The target is a DUF721 domain-containing protein from Candidatus Magasanikbacteria, and the sequence here may be a single domain of it.

Target sequence: MNSMLDILNSRQNQSALVRGVTAAMIVTAANEILLKRFGKEILEHASAAYVRNETLCIACLSSIAAQEIKLIEQNFLDELNREIPRANLKKIRYLS

Starting minibinder: MSESEKIIEILREAAEELAKEIPELRRFLDALIDVAVNTPDEKERLKNAKEAYDILKELREAAQ

Modelled complex:
Amino acid sequence: MNSMLDILNSRQNQSALVRGVTAAMIVTAANEILLKRFGKEILEHASAAYVRNETLCIACLSSIAAQEIKLIEQNFLDELNREIPRANLKKIRYLS
Amino acid sequence: MSESEKIIEILREAAEELAKEIPELRRFLDALIDVAVNTPDEKERLKNAKEAYDILKELREAAQ
Repeated sequence: MNSMLDILNSRQNQSALVRGVTAAMIVTAANEILLKRFGKEILEHASAAYVRNETLCIACLSSIAAQEIKLIEQNFLDELNREIPRANLKKIRYLS
Repeated sequence: MSESEKIIEILREAAEELAKEIPELRRFLDALIDVAVNTPDEKERLKNAKEAYDILKELREAAQ
């Protein structure tokens, strides 16, 4: 595993493909965490959309959904960063 | 069938084989294929497919 992480790390800064793959992994994992913590109905009102500048952007169709996610924002980020160490996410931006 | 589509089919088979051997890579490999397949520009898709194959080869060699 460590040599495989070295391969991925060496390509992260020099490959748009690898950066895009990391972003896709984050979005997928974020939507899995939304489902796990809030149930499938949350996905009618919120979904992780993209990553930009160490910020996870979550599209929210209701302010109630955004408020619920915001209440656990740090735990959400900690779980994501634990699952995908290269993510280095710092904050969540809620889009409406 | 385009050249990128042929490479992507080879990638799917090789990635599944590697993910079975090393389950910790499954999320990465699934995302790698998804990004390559969903690249809309044909020229960029071909470039991504070839690079994805090179990455898969490097990972397979590291696993041995």

The site is largely helical. It includes the target's nonpolar M1, M4, I7, L8, L17, V21 and M25, along with polar S15 and charged R11 and E83. The 64-residue binder faces it with helices 2 and 3 and the loop before helix 2. Each variant changes the parent, meaning the best binder so far. All structures and outcomes are computed, not measured, and may be mistaken.

## Variant 1

Q: Are E24Q, R27M and E51R together expected to enhance or reduce affinity?

A: They are expected to reduce it greatly, and no reliable complex emerges. In the parent, E24 touches target M1, R27 forms salt bridges with target E32 and E83, and E51 pairs with target R11 and hydrogen-bonds to S15. An arginine at 51 could repel target R11, but no single change can be blamed.

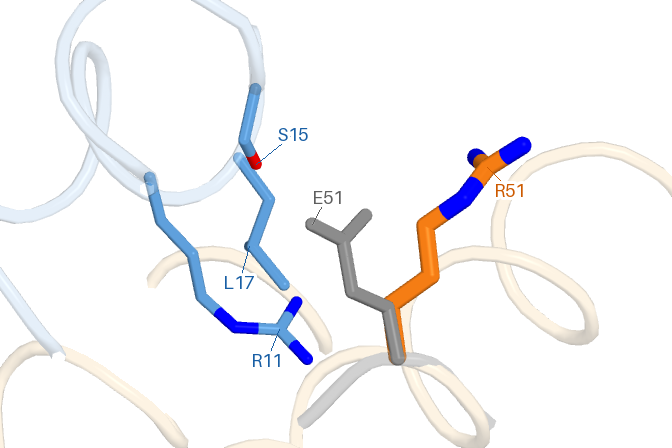
E51R overlaid on the parent's pose near target R11, S15 and L17, with the old side chain gray, the new one orange and target residues blue. Here and below, any dashes link polar atoms that lie close in one sampled model; the text goes by what most predictions agree on, which may be fewer bonds.

## Variant 2

Q: What impact do I22Y, F28M and A62W have on predicted binding strength?

A: It decreases. Position 22 loses its contact with target M4, while M28 keeps target L8 and M25 but trades V21 for M4. W62 now packs against target M1, S3 and M4. Despite this and other added contacts, the combination may fit less snugly.

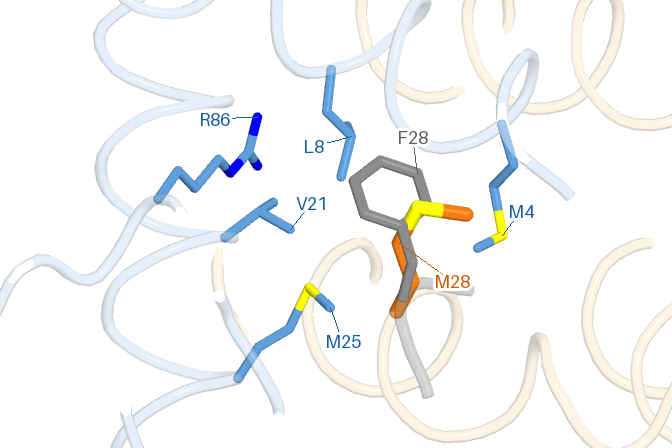
F28M among target M4, L8, V21 and M25.

## Variant 3

Q: True or false: I22V with A31S and A36V is predicted to outperform the parent.

A: True. V22 still meets target M4, S31 grazes target V21, A24 and M25 as alanine did, and V36 comes just within reach of target L17. Binder L59 also gains target L8. These small shifts do not reveal which change helps. All three are carried forward in the new parent.

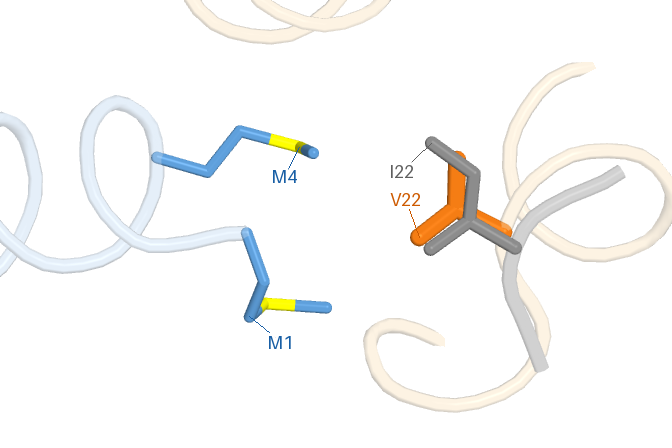
I22V beside target M1 and M4.

## Variant 4

Q: How would you characterise the modelled effect of L59Y on binding?

A: Neutral. On helix 3, L59 lies against target M4, I7 and L8, whereas tyrosine meets S3 and M4. Binder V22 and E24 lose their contacts, but L25, F28 and I55 gain new ones with target M1 or M4. The rearrangement seems to break even.

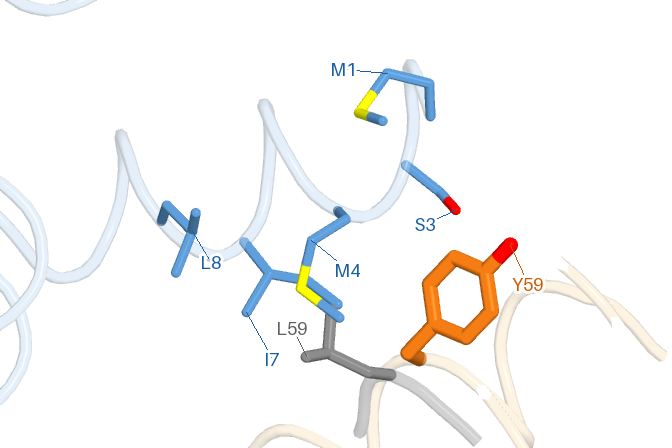
L59Y near target S3, M4, I7 and L8.

## Variant 5

Q: If you tried R27D, L32E and A62S together, what would you anticipate for binding?

A: A steep predicted decline, with no dependable placement of the binder. Aspartate at 27 would face the acidic target E32 and E83, and glutamate would replace the leucine covering target L17 and V21. Either could be costly. A62 only skims the target, though the three effects cannot be separated.

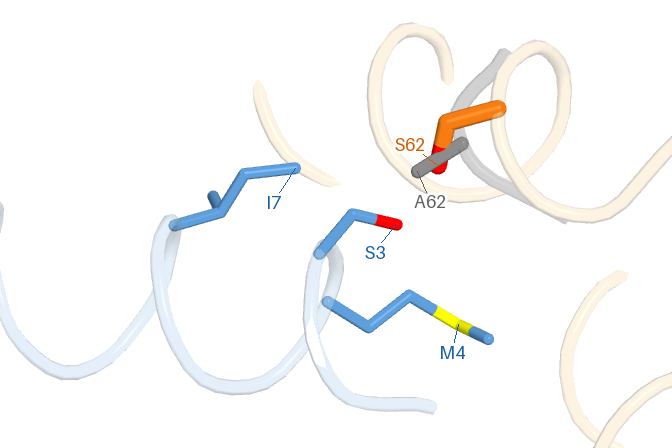
A62S overlaid on the parent's pose near target S3, M4 and I7.

## Variant 6

Q: Is L59I expected to enhance or reduce affinity?

A: It is expected to reduce it. Isoleucine keeps target M4 but loses I7 and L8. Binder V22 also leaves target M4, and R27 loses its bridge to target E83. Isoleucine is as greasy as leucine but branches nearer the backbone, so shape probably matters here.

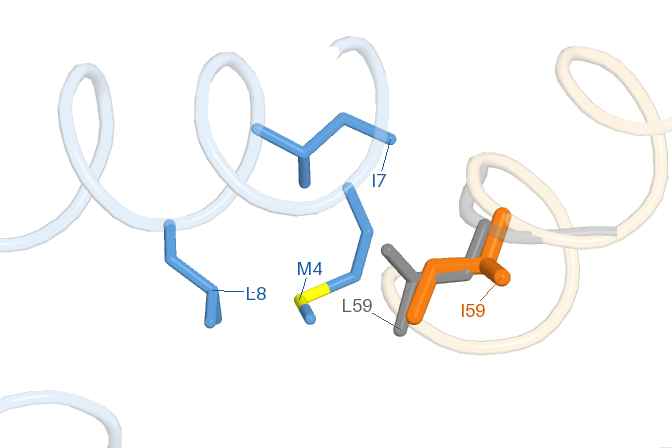
L59I beside target M4, I7 and L8.

## Variant 7

Q: What impact does D54I have on predicted binding strength?

A: It is essentially unaffected. Either side chain at this helix 3 position only brushes target R11, which suggests that the aspartate's charge adds little.

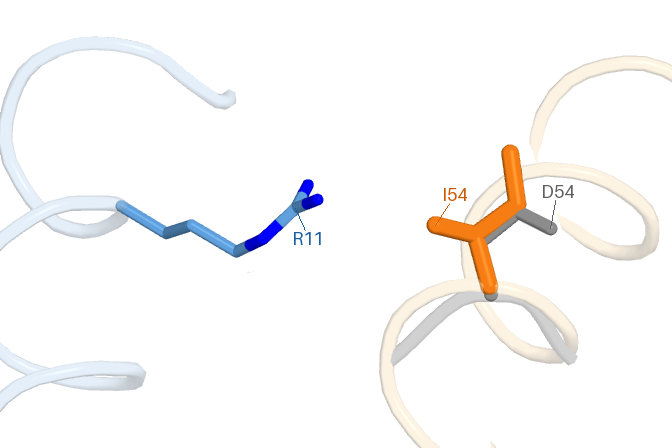
D54I near target R11.

## Variant 8

Q: True or false: A52W is predicted to outperform the parent.

A: False, it is predicted to fall far short. Tryptophan, like alanine, makes only glancing contact with target L17. Binder V36 and A62 gain packing, while R27 loses its bridge to target E83. The contacts hardly explain so large a drop; the ring may crowd the binder's own helices.

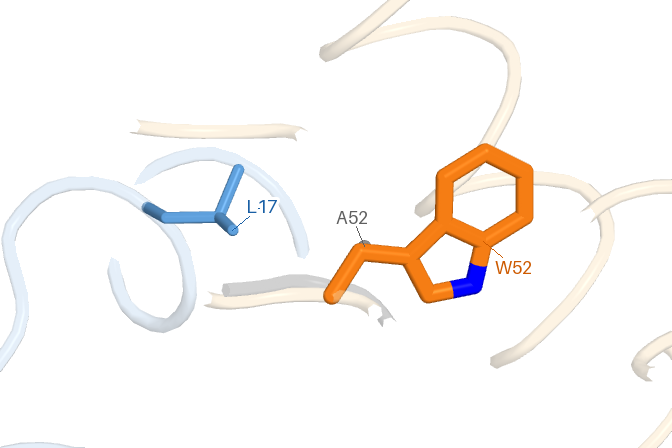
A52W near target L17.

## Variant 9

Q: How would you characterise the modelled effect of S31Y on binding?

A: Unfavourable. Tyrosine turns a light touch from helix 2 into packing against target A24, M25 and T28. However, binder R27 and F28 both lose target M25, and R27 loses its bridge to target E32. The ring appears to displace its neighbours.

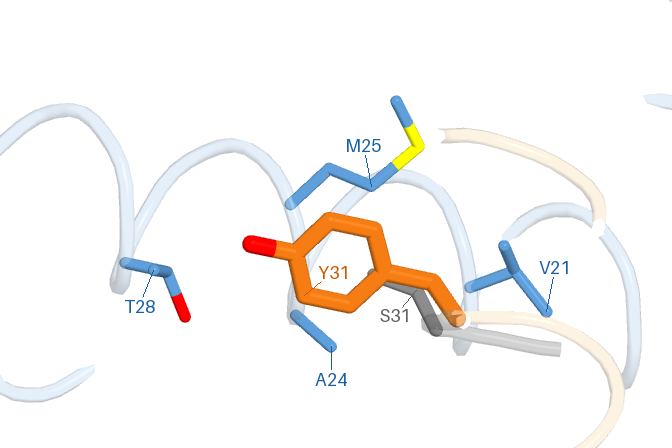
S31Y beside target V21, A24, M25 and T28.

## Variant 10

Q: If you tried L59K, what would you anticipate for binding?

A: A large predicted decline. Lysine gives up target I7 and L8 and scarcely reaches M4, while binder V22 and E24 lose target M4 and M1. A charged tip probably suits this oily patch poorly.

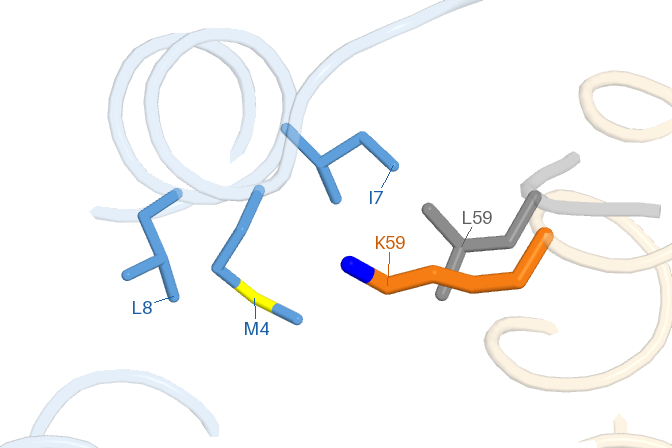
L59K near target M4, I7 and L8.

## Variant 11

Q: Are V35L, A52Q and I55M together expected to enhance or reduce affinity?

A: They are expected to reduce it sharply, leaving the binder's position uncertain. In the parent, V35 rests on target L17 and V21, A52 grazes L17, and I55 lies against target R11. Three longer side chains may overfill this region, but their individual roles are unresolved.

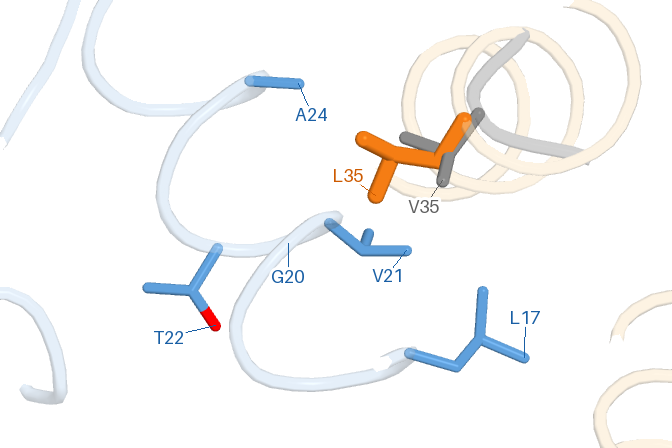
V35L overlaid on the parent's pose near target L17, G20, V21 and A24.

## Variant 12

Q: What impact do E9P, R27M and S31A have on predicted binding strength?

A: It stays about level. Position 9, on helix 1, has no lasting target contact either way, and A31 stays at the fringe of target V21 and M25. M27 keeps target M25 but loses both salt bridges. Those bridges may be dispensable, although the other changes could mask a cost.

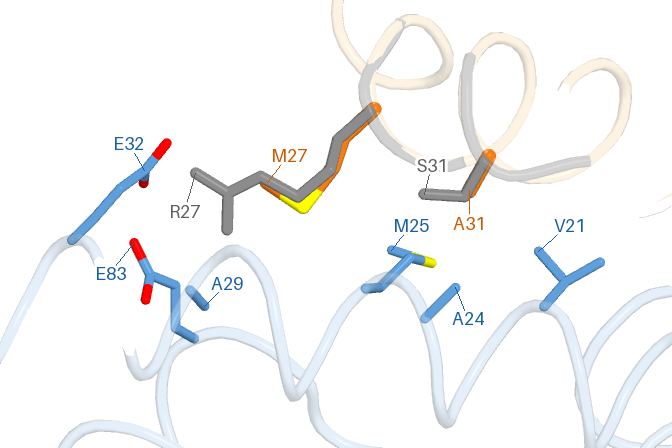
R27M and S31A near target V21, M25, E32 and E83.

## Variant 13

Q: True or false: A52K is predicted to outperform the parent.

A: False, it is predicted to do far worse, and no trustworthy pose is found. A long, charged side chain replaces the methyl group near target L17. As with tryptophan, there may be too little room.

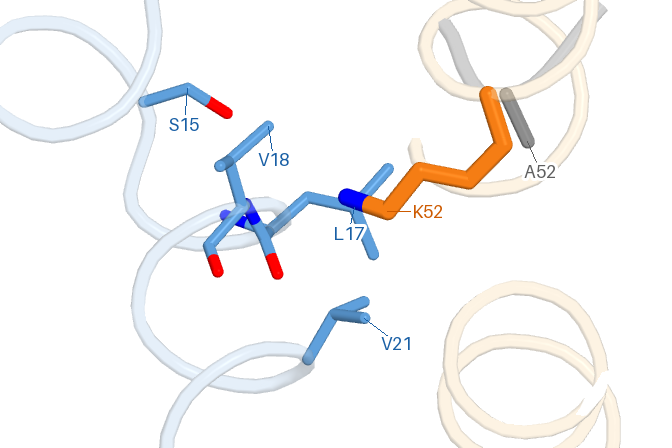
A52K overlaid on the parent's pose near target S15, L17, V18 and V21.

## Variant 14

Q: How would you characterise the modelled effect of A52V on binding?

A: Strongly unfavourable. Valine still only grazes target L17, while binder L32 and N48 lose that residue and R27 loses target M25. Even a modest, uncharged enlargement seems to upset the surrounding packing.

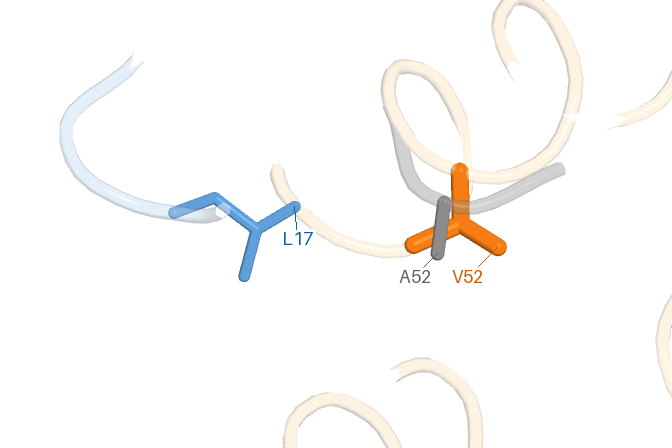
A52V near target L17.

## Variant 15

Q: If you tried V22N, S31A and A52V together, what would you anticipate for binding?

A: A large predicted decline. N22 keeps target M4, and A31 and V52 now pack against target M25 and L17 respectively. Yet binder L32 loses target L17, and E51 loses its bridge to target R11. A52V is the likely cause, since it causes a large drop alone.

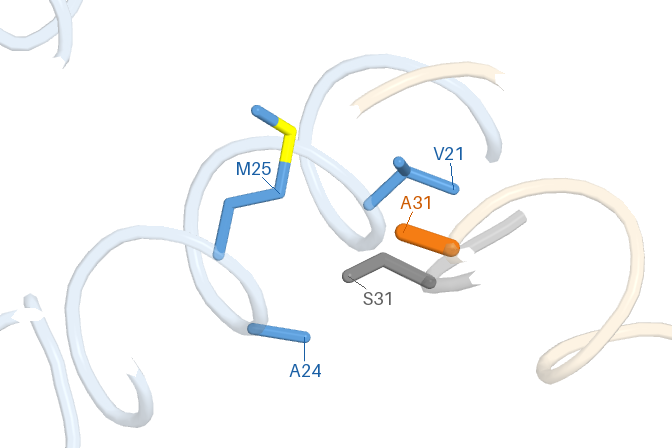
S31A beside target V21, A24 and M25.

## Variant 16

Q: Is V22W expected to enhance or reduce affinity?

A: Neither is expected. Tryptophan keeps target M4 and adds M1. This loop position apparently has room for a ring, but the extra contact with the target's possibly mobile first residue brings no clear benefit.

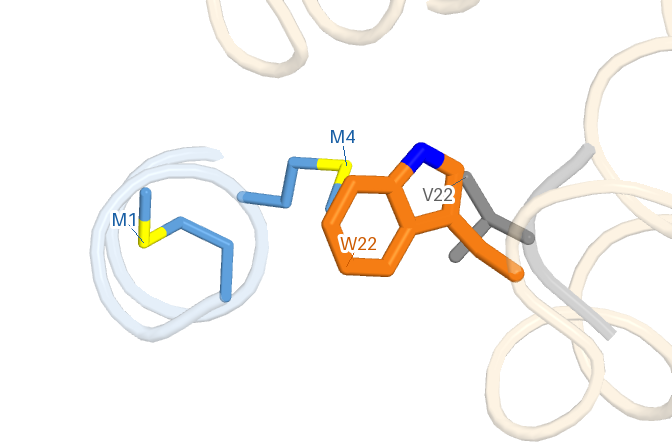
V22W beside target M1 and M4.

## Variant 17

Q: What impact does I55D have on predicted binding strength?

A: It decreases greatly, and the complex cannot be modelled reliably. I55 lies against target R11, so an acid might look like a natural partner. But arginine also has a hydrocarbon stem, which isoleucine may cover, and aspartate is a poor helix former.

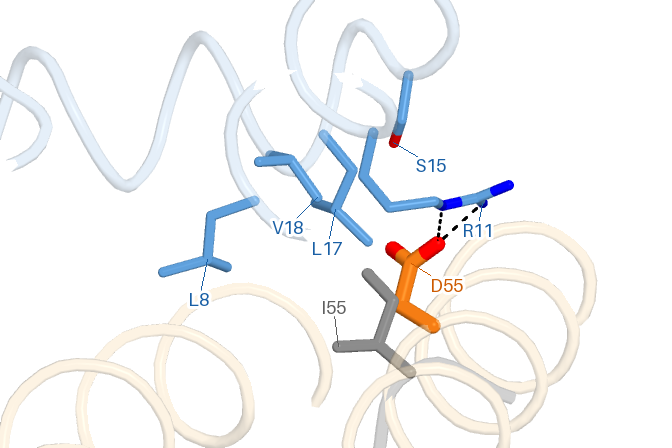
I55D overlaid on the parent's pose near target L8, R11, S15 and L17.

## Variant 18

Q: True or false: L32Y is predicted to outperform the parent.

A: False, it is predicted to underperform badly, with no convincing pose. L32 on helix 2 sits against target L17 and V21. Tyrosine's rigid ring and polar hydroxyl probably fit poorly in a spot suited to a compact, nonpolar side chain.

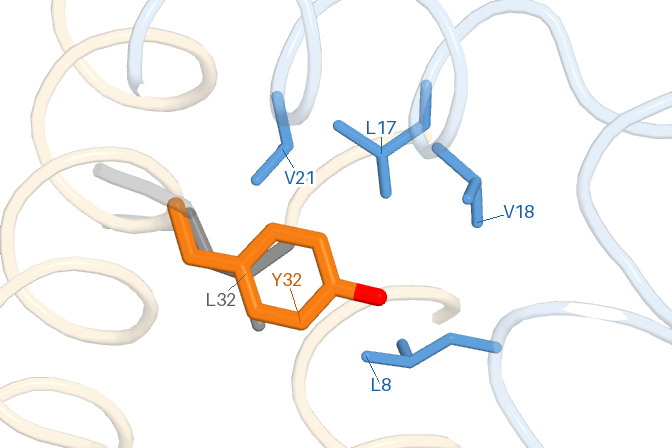
L32Y overlaid on the parent's pose near target L8, L17, V18 and V21.

## Variant 19

Q: How would you characterise the modelled effect of R27L on binding?

A: Favourable. Leucine gives up the salt bridges to target E32 and E83, keeps M25 and adds T28. Exposed salt bridges often contribute little because water competes for the charges, so close nonpolar packing may be worth more here. This change is carried forward.

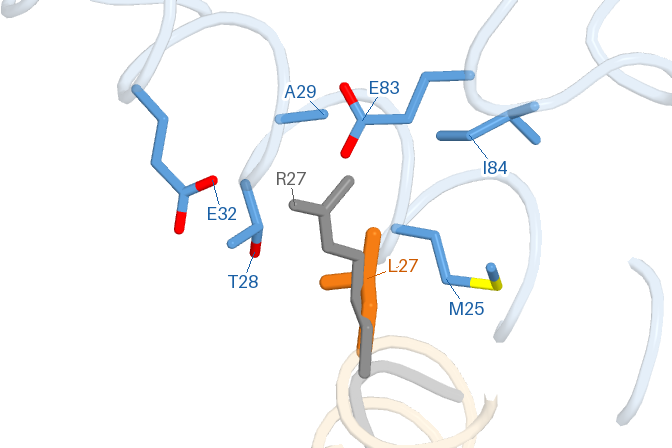
R27L among target M25, T28, E32 and E83.

## What this target wants

The best design is variant 19, which carries I22V, R27L, A31S and A36V. It is predicted to bind far better than the start, with a confidently modelled interface.

Final design: MSESEKIIEILREAAEELAKEVPELRLFLDSLIDVVVNTPDEKERLKNAKEAYDILKELREAAQ

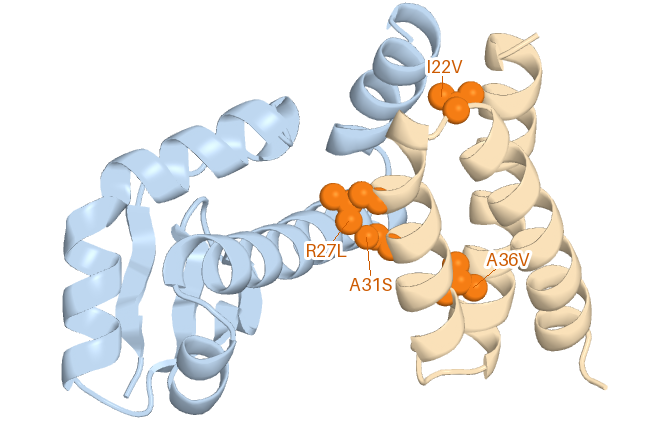
The final complex, with the target pale blue, the binder pale orange and side chains that differ from the start as orange spheres.

The predictions favor a mostly nonpolar binder face with carefully sized side chains. On helix 2, they favor leucine at 27 against target M25 and T28, leucine at 32 against target L17 and V21, and a small residue at 31. Binder F28 and V35 complete this surface, though they are changed only in combinations.

On helix 3, they favor alanine at 52, isoleucine at 55 beside target R11, and leucine at 59 against target M4, I7 and L8, with tyrosine an even trade. Binder E51 and E58 pair with target R11, but neither is tested alone. Positions 22 and 54 have some latitude.

The predictions argue against enlarging position 52, placing tyrosine at 31 or 32, or putting aspartate at 55 or isoleucine or lysine at 59. An added contact seems to be worth little when it displaces the packing around it.